Biochemist: The target is cytochrome b5 from Penicillium: MYTLEEVQEHNKTDDVWIVLHNKVYDITRYLEDHPGGSAILFEVAGTDATEAFEETGHSDEARKELEKYHIGDLPTEGRSKLSTFSRSFSRTTNGFD

The starting binder is this nanobody: QVQLQESGGGLVQAGGSLRLSCAASGHTSSIKAMGWFRQAPGKEREFVGAIFWGRGYTSYADSVKDRFTISRDNAKNTVYLEMNNLKPEDTAVYYCAAGTRLRLFGRIEDEFDYWGQGTQVTVSS

Here is the predicted structure of the unmutated complex.
Amino acid sequence: MYTLEEVQEHNKTDDVWIVLHNKVYDITRYLEDHPGGSAILFEVAGTDATEAFEETGHSDEARKELEKYHIGDLPTEGRSKLSTFSRSFSRTTNGFD
Amino acid sequence: QVQLQESGGGLVQAGGSLRLSCAASGHTSSIKAMGWFRQAPGKEREFVGAIFWGRGYTSYADSVKDRFTISRDNAKNTVYLEMNNLKPEDTAVYYCAAGTRLRLFGRIEDEFDYWGQGTQVTVSS
């Protein structure tokens, strides 16, 4: 179990974590295995990259390979903070409820 | 569609410097990254370096790290490759490339959808 704050600390060229769908991945080893692919991942290092990942439509095979680098998950509370903020903003809709 | 036009190639002596330019036109607002590749005779095309529009991160192949610098002129939709301390093994056709979607996983050359025609760089000994 990892916090988003912990993930954010792993944003260096030799220490890269990302979050996809609440799962935490240590992709430093992916970069070592695929040296030509490293530059793009540094754009999302230490962040939730779910939107960027889904925008390009990665294959089922790519999704299976990523599981090699899965190290843990975000707690529900971390995701709930973002969801609560979004829900609070939506739920403070004057006149919609 | 994106069109790429390289310039600045030529002949230079070893130890010298050269600056390549790549101007993008067309649907340039869709560009997420631009980069440089090179291909020497009898070899596969190899990654040289790239710059990304998001955080502005740059990355370079190990063989050119510390000698080559990529920069971007936002006003002109142009990227540059400044090559210093050139060596005969840097002799190649240099290609500019642009990507309009960031594919996070895969080969680096697959992240680029548009390619220039190439410009020859020759480094004499």
């Amino acid at each position: 179990m990892y916090t988003l704050e912990e993930v954010q600390e792993h944003n260096k060229t030799d220490d890269v974590w990302i979050v996809l769908h609440n799962k935490v991945y240590d992709i430093t080893r992916y970069l070592e295995d695929h040296p030509g692919g490293s530059a793009i991942l540094f754009e999302v290092a230490g962040t939730d990259a779910t939107e960027a990942f889904e925008e390009t439509g990665h294959s089922d095979e790519a999704r299976k390979e990523l599981e090699k680098y899965h190290i843990g998950d975000l707690p529900t509370e971390g995701r709930s903070k973002l969801s609560t903020f979004s829900r609070s903003f939506s739920r403070t809709t004057n006149g919609f409820d | 569609q994106v069109q790429l036009q390289e310039s600045g190639g030529g002949l230079v002596q070893a130890g010298g410097s050269l600056r390549l330019s790549c101007a993008a036109s067309g649907h340039t607002s869709s560009i997420k990254a631009m980069g440089w590749f090179r291909q020497a005779p009898g070899k596969e095309r190899e990654f040289v370096g790239a710059i990304f529009w998001g955080r502005g991160y740059t990355s370079y192949a190990d063989s050119v790290k510390d000698r080559f610098t990529i920069s971007r002129d936002n006003a002109k939709n142009t990227v540059y490759l400044e090559m210093n301390n050139l060596k005969p093994e840097d002799t190649a056709v240099y290609y500019c490339a642009a990507g309009t979607r960031l594919r996070l996983f895969g080969r680096i050359e697959d992240e680029f959808d548009y390619w220039g025609q190439g410009t020859q760089v020759t480094v004499s000994s």

Structural biologist: All the structures and binding outcomes we discuss are computed predictions, not measurements.

Biochemist: Numbering sequentially along each chain, what does p.Gly56Tyr do in the binder's CDR2 loop?

Structural biologist: Predicted binding is weaker, so Gly56 stays. Neither the starting design nor this variant is placed reliably on the target, leaving no contacts to explain the result.

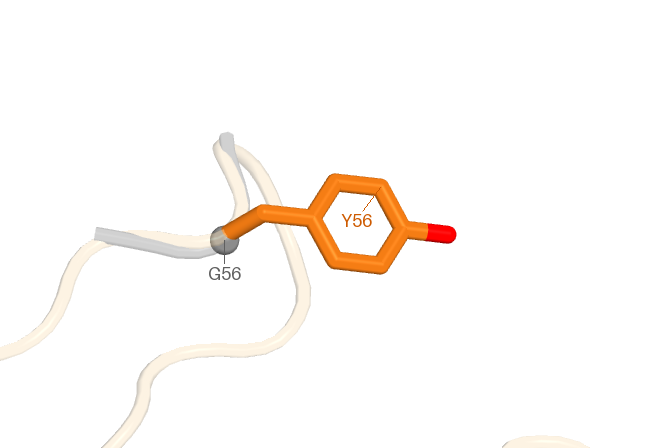
The p.Gly56Tyr swap, with the old binder overlaid on the new pose, old in gray and new in orange; target residues, blue in close-ups, are too distant to appear here. The close-ups each come from a single predicted structure, whose polar contacts are dashed; the text counts only contacts that most of the models share.

Biochemist: What about p.Phe105Leu, in CDR3?

Structural biologist: That gives a predicted loss. An aromatic ring becomes a smaller, branched side chain, but the binding mode is still too uncertain to say why that matters.

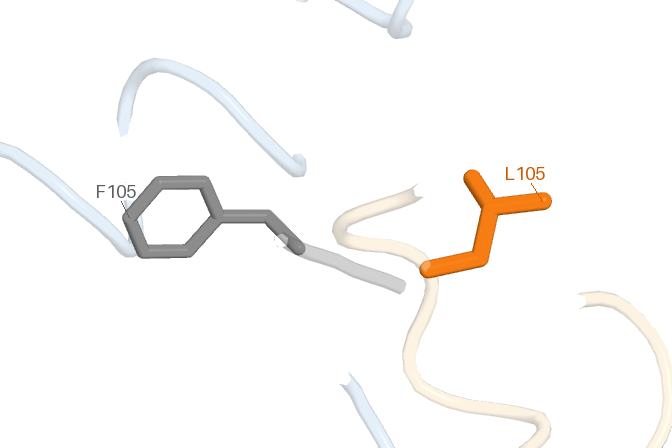
The p.Phe105Leu swap, with the old binder overlaid on the new pose and no target residue near enough to draw.

Biochemist: And p.Lys32Asp + p.Arg55Lys, in CDR1 and CDR2?

Structural biologist: The pair is expected to reduce affinity. One swap reverses a charge and the other preserves one. Their effects can't be separated, and there is no dependable pose to interpret.

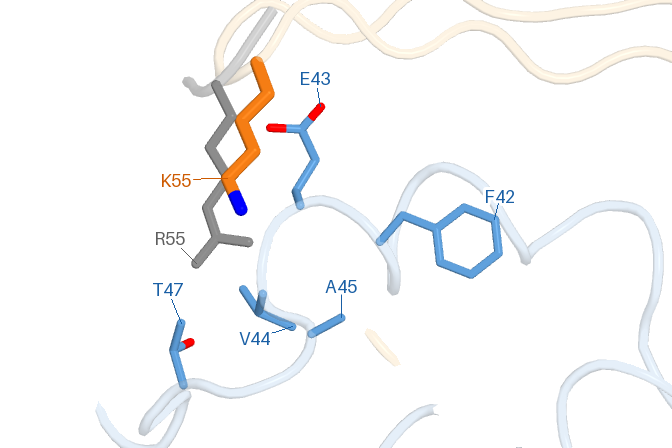
The p.Arg55Lys swap with target Phe42, Glu43 and Ala45.

Biochemist: How does p.Leu104Gln fare in CDR3?

Structural biologist: It weakens predicted binding, so the starting design remains our baseline. The side chain becomes polar, but I can't assign it partners with any confidence.

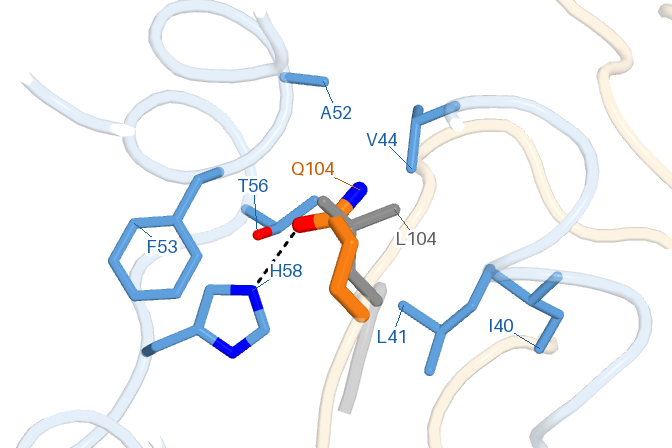
The p.Leu104Gln swap with target Leu41, Val44, Ala52 and Phe53.

Biochemist: What happens with p.Gly106Ala, in the same loop?

Structural biologist: There is a predicted gain, and this becomes the baseline. The binder now has a credible pose, although its Ala106 only grazes target Gly37 and Ile40. Alanine allows fewer backbone conformations than glycine, so it may help by steadying CDR3.

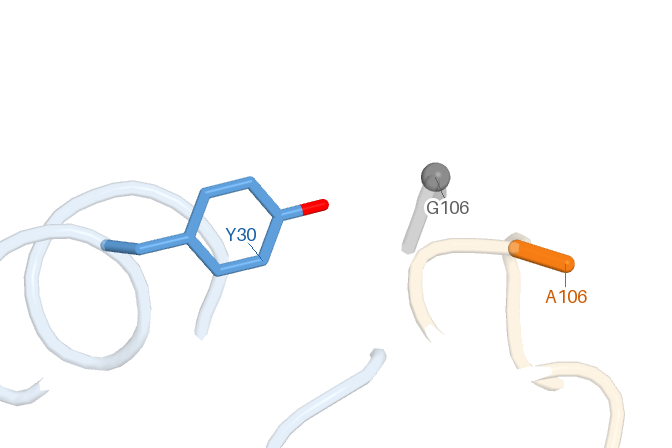
The p.Gly106Ala swap with target Tyr30.

Biochemist: With Ala106 in place, what does p.Leu104Phe do?

Structural biologist: Predicted binding is much weaker. In the baseline, binder Leu104 nestles against target Leu41, Val44, Ala52 and Phe53, and its backbone hydrogen-bonds to His58. With phenylalanine the pose becomes uncertain, suggesting that the ring is too bulky for this hydrophobic patch.

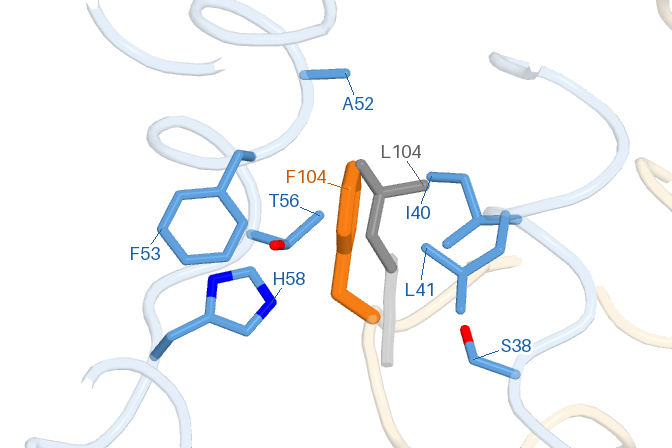
The p.Leu104Phe swap with target Leu41, Ala52, Phe53 and His58.

Biochemist: And p.Leu104Gly?

Structural biologist: A large predicted loss, again with no reliable placement. Glycine removes the side chain that covered the patch and probably loosens the loop as well. Leu104 stays.

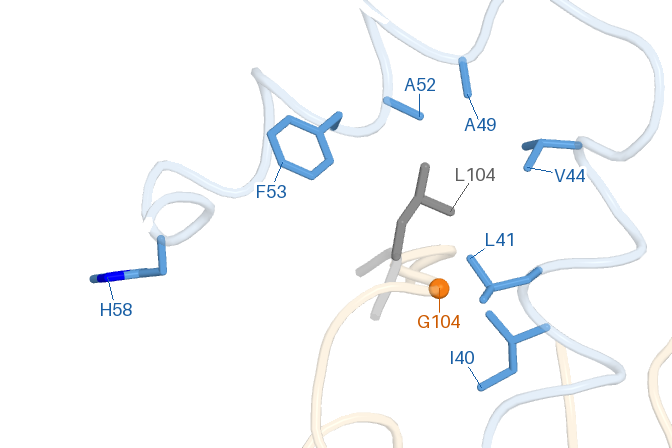
The p.Leu104Gly swap with target Leu41, Val44, Ala52 and Phe53.

Biochemist: What about p.Glu111Gln, further along CDR3?

Structural biologist: It is expected to enhance affinity greatly, and it joins the baseline. Binder Glu111 rested against target Ile40, whereas glutamine hardly reaches it. Elsewhere, binder Arg101 gains a salt bridge to target Glu55 and binder Tyr57 meets target Thr13, while some CDR3 packing against target Ile18, Leu41 and Thr56 goes. Removing a negative charge may suit this acidic surface, since the local contact doesn't explain the gain.

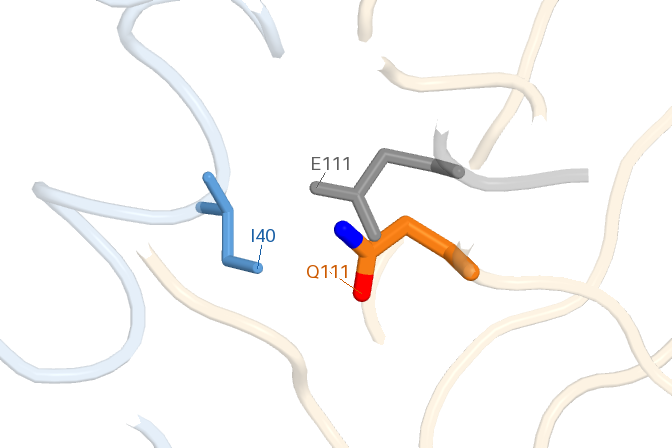
The p.Glu111Gln swap with target Ile40.

Biochemist: How does p.Leu104Gln behave on this baseline?

Structural biologist: Predicted binding is far weaker. Leucine lay against target Ile40, Val44, Ala52 and Phe53; glutamine picks up Leu41 but loses Val44 and Phe53. Binder Arg101 also loses its salt bridge. A polar amide seems poorly suited to these nonpolar helix residues.

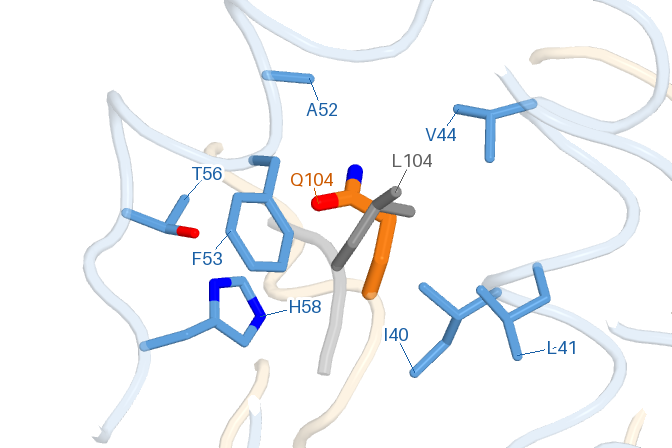
The p.Leu104Gln swap with target Ile40, Leu41, Val44, Ala52 and Phe53.

Biochemist: And next door, p.Phe105Tyr?

Structural biologist: Predicted affinity is about the same, so Phe105 stays. Both rings contact target His34 and Phe53. Tyrosine hydrogen-bonds to target Tyr30, where phenylalanine simply packed, but binder Ala106 loses a backbone hydrogen bond to target Gly36. The changes may cancel.

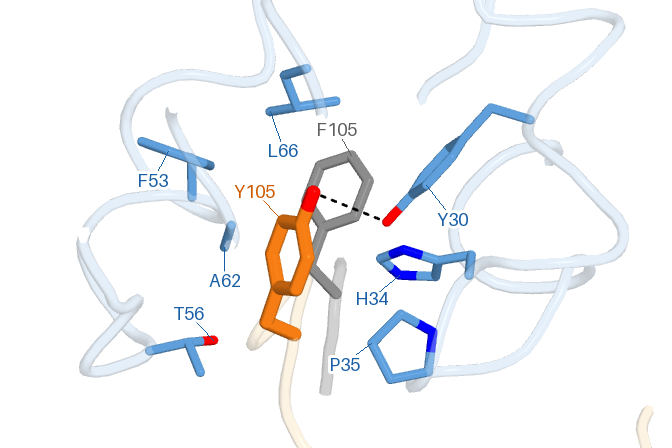
The p.Phe105Tyr swap with target Tyr30, His34 and Phe53.

Biochemist: What does p.Arg103Leu do in CDR3?

Structural biologist: It brings a predicted loss. Arginine lay against target Glu55, while leucine touches Thr56 instead, and binder Arg101 loses its hold on Glu55 too. A positive side chain probably suits that acidic neighbor better.

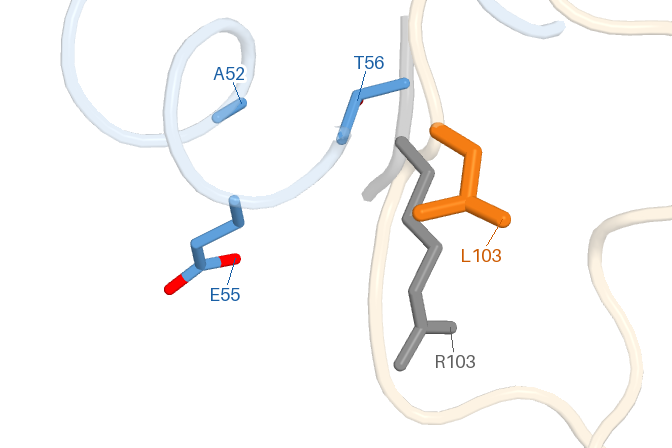
The p.Arg103Leu swap with target Ala52, Glu55 and Thr56.

Biochemist: Back in CDR2, what about p.Phe52Ile + p.Arg55Lys?

Structural biologist: This variant is expected to reduce affinity sharply. Binder Phe52 covered target Ala39, Ile40 and Glu43, and isoleucine misses Ile40. Binder Arg55 hydrogen-bonded to the target backbone at Phe42, Glu43 and Ala45; lysine, lacking arginine's broad array of donors, reaches only Glu43. The pose also shifts, and either swap could be responsible.

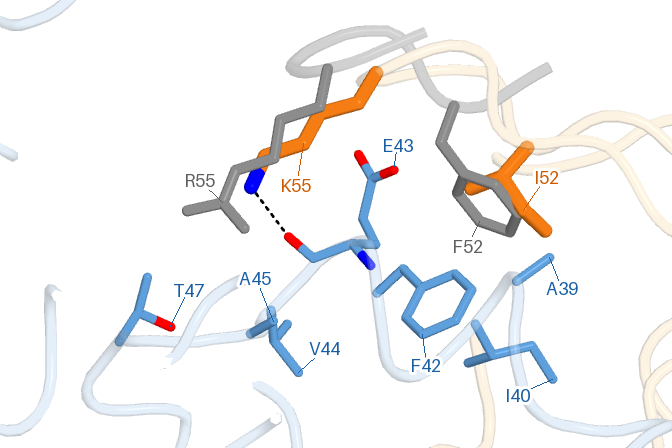
The p.Phe52Ile + p.Arg55Lys swaps with target Ala39, Ile40, Phe42, Glu43 and Ala45.

Biochemist: And p.Trp53Leu + p.Gly54Arg, in that same loop?

Structural biologist: Predicted binding is stronger, and both enter the baseline. Binder Trp53 only brushed target Glu43, whereas leucine sits against Gly95 and Phe96 in the target's C-terminal tail. Binder Arg54 keeps glycine's backbone hydrogen bond to target Glu43, adds one to that residue's backbone, and reaches Phe89 and Thr93. Binder Ile31 and Met34 also engage the tail, though Arg55 gives up some hydrogen bonds. The wider interface may explain the gain, but neither swap can be credited alone.

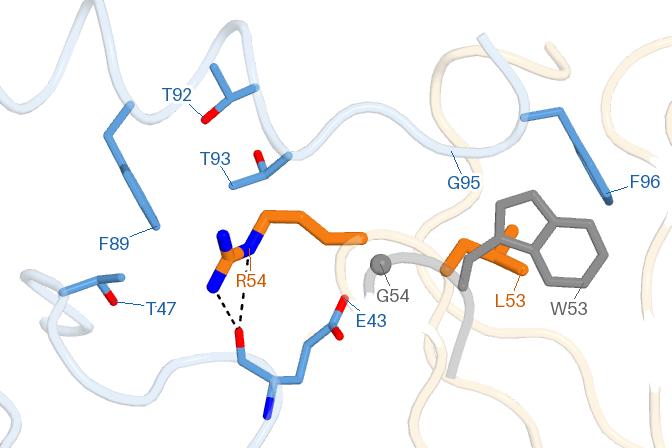
The p.Trp53Leu + p.Gly54Arg swaps with target Glu43, Phe89, Thr93, Gly95 and Phe96.

Biochemist: What comes of p.Arg101Lys, in CDR3?

Structural biologist: Essentially no predicted change, so Arg101 stays. Lysine still lies against target Glu55 but lacks the salt bridge, suggesting that the bridge is dispensable when charge and packing remain.

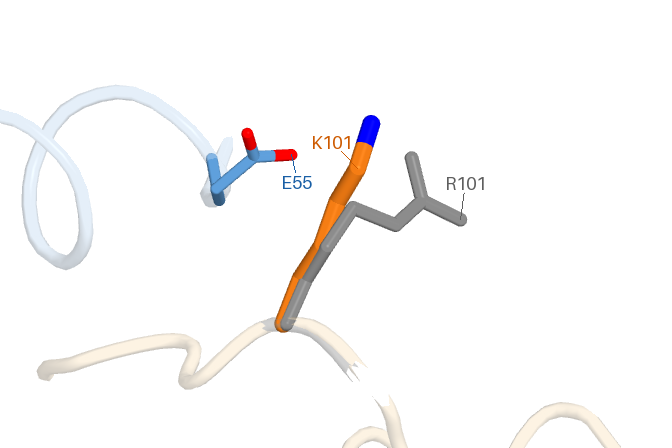
The p.Arg101Lys swap with target Glu55.

Biochemist: How about p.Thr28Lys, in CDR1?

Structural biologist: Predicted binding holds level, and the baseline stands. Threonine skims target Gly95, Phe96 and Asp97, and lysine only Phe96. Binder Ile31 loses its backbone hydrogen bond to target Gly95 at no apparent cost.

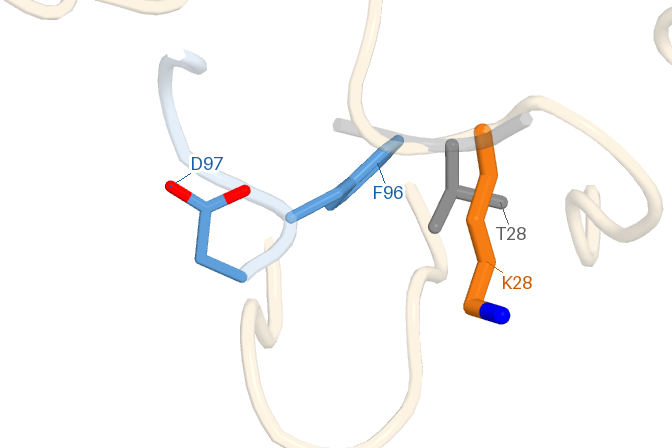
The p.Thr28Lys swap with target Phe96 and Asp97.

Biochemist: What does p.Arg101Trp + p.Leu102Gln do in CDR3?

Structural biologist: It produces a large predicted loss. Tryptophan forms no salt bridge and scarcely meets target Glu55, which binder Arg103 also leaves. Binder residue 102 contacts target Ile40 either way, though glutamine is a less natural partner for it. Lost charge, added bulk or added polarity could each contribute.

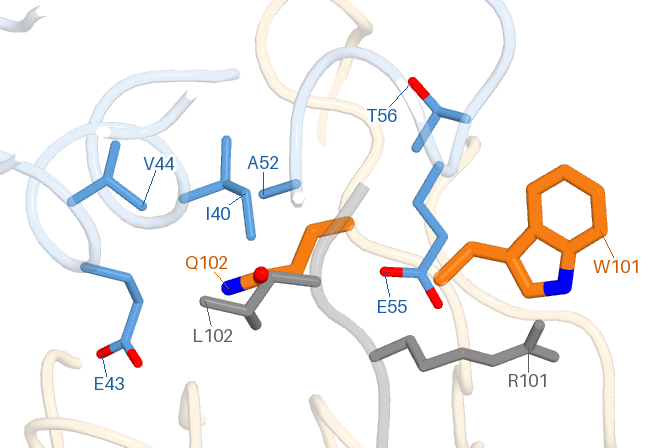
The p.Arg101Trp + p.Leu102Gln swaps with target Ile40 and Glu55.

Biochemist: And p.Ser29His, in CDR1?

Structural biologist: Expected affinity barely moves, so Ser29 stays. Serine lightly touches target Asn94, Gly95 and Asp97, while histidine packs against Asp97 and hydrogen-bonds to it. A bond at the chain's end may offer little over bonding to water.

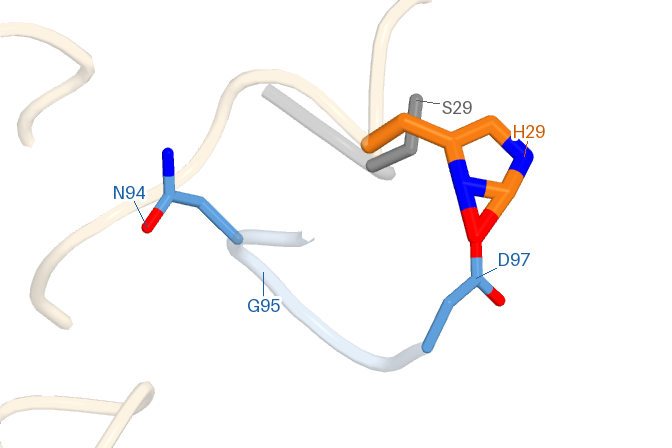
The p.Ser29His swap with target Asn94, Gly95 and Asp97.

Biochemist: What about nearby p.Ile31Tyr?

Structural biologist: Predicted binding is much the same, and Ile31 is kept. Isoleucine contacted target Phe96 and made a backbone hydrogen bond with Gly95; tyrosine finds no lasting partner. Binder Met34 and Leu53 lose their tail contacts too, so those contacts may contribute little.

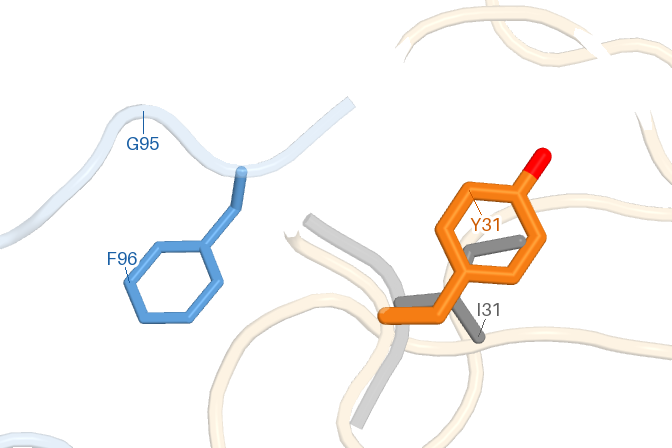
The p.Ile31Tyr swap with target Gly95 and Phe96.

Biochemist: And p.Arg103Trp + p.Leu104Val, in CDR3?

Structural biologist: Together they make predicted binding much weaker. Tryptophan trades target Glu55 for Thr56. The shorter valine retains target Ala52 but loses Ile40, Val44 and Phe53, and binder Phe105 and Ala106 lose backbone hydrogen bonds to target His34 and Gly36. That fits the earlier results at both positions, without showing which swap costs more.

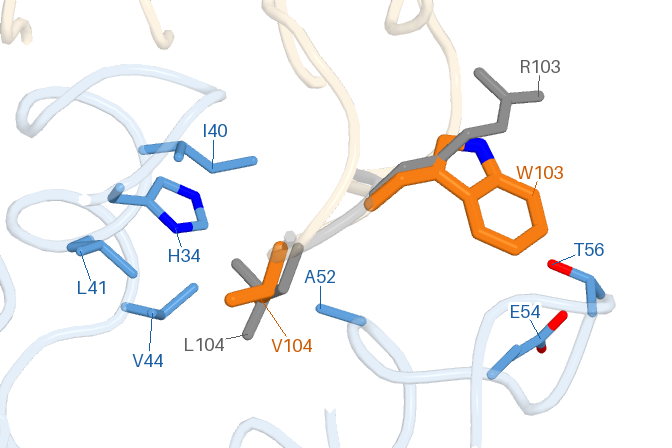
The p.Arg103Trp + p.Leu104Val swaps with target His34, Ile40, Val44, Ala52 and Thr56.

Biochemist: Which design is best overall?

Structural biologist: The one carrying p.Trp53Leu + p.Gly54Arg + p.Gly106Ala + p.Glu111Gln, with a confidently modelled interface and a large predicted gain over the start. Its sequence is: QVQLQESGGGLVQAGGSLRLSCAASGHTSSIKAMGWFRQAPGKEREFVGAIFLRRGYTSYADSVKDRFTISRDNAKNTVYLEMNNLKPEDTAVYYCAAGTRLRLFARIEDQFDYWGQGTQVTVSS

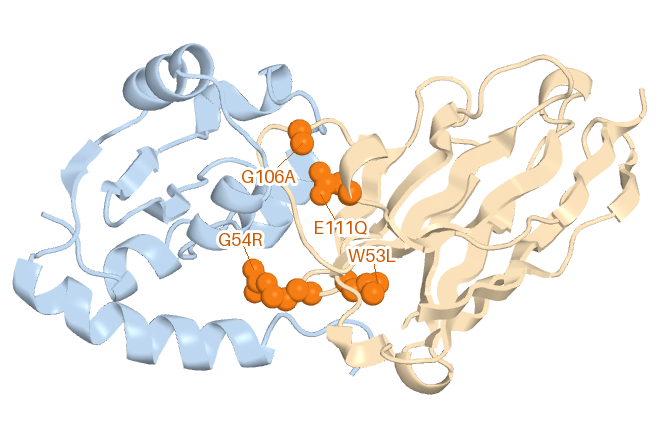
The whole final complex, with the target pale blue, the binder pale orange and side chains that differ from the start as orange spheres.

Biochemist: So what does this target want from a binder?

Structural biologist: The predictions favor a hydrophobic center in CDR3: leucine at 104 against target Ile40, Val44, Ala52 and Phe53, and phenylalanine or tyrosine at 105 beside target Tyr30 and His34. Around it, they favor positive side chains at binder 101 and 103 near target Glu55, alanine over glycine at binder 106, and neutral glutamine over glutamate at 111.

In CDR2, they favor Phe52 with Arg55, and Leu53 with Arg54, each judged only as a pair, with the phenylalanine and both arginines gathered around target Glu43. CDR1 contacts with the target's tail appear to matter little.

The predictions argue against making binder 104 bulkier, smaller or polar, putting hydrophobic residues in place of the positive ones facing target Glu55, and assuming that swaps are harmless because they preserve charge or hydrophobicity.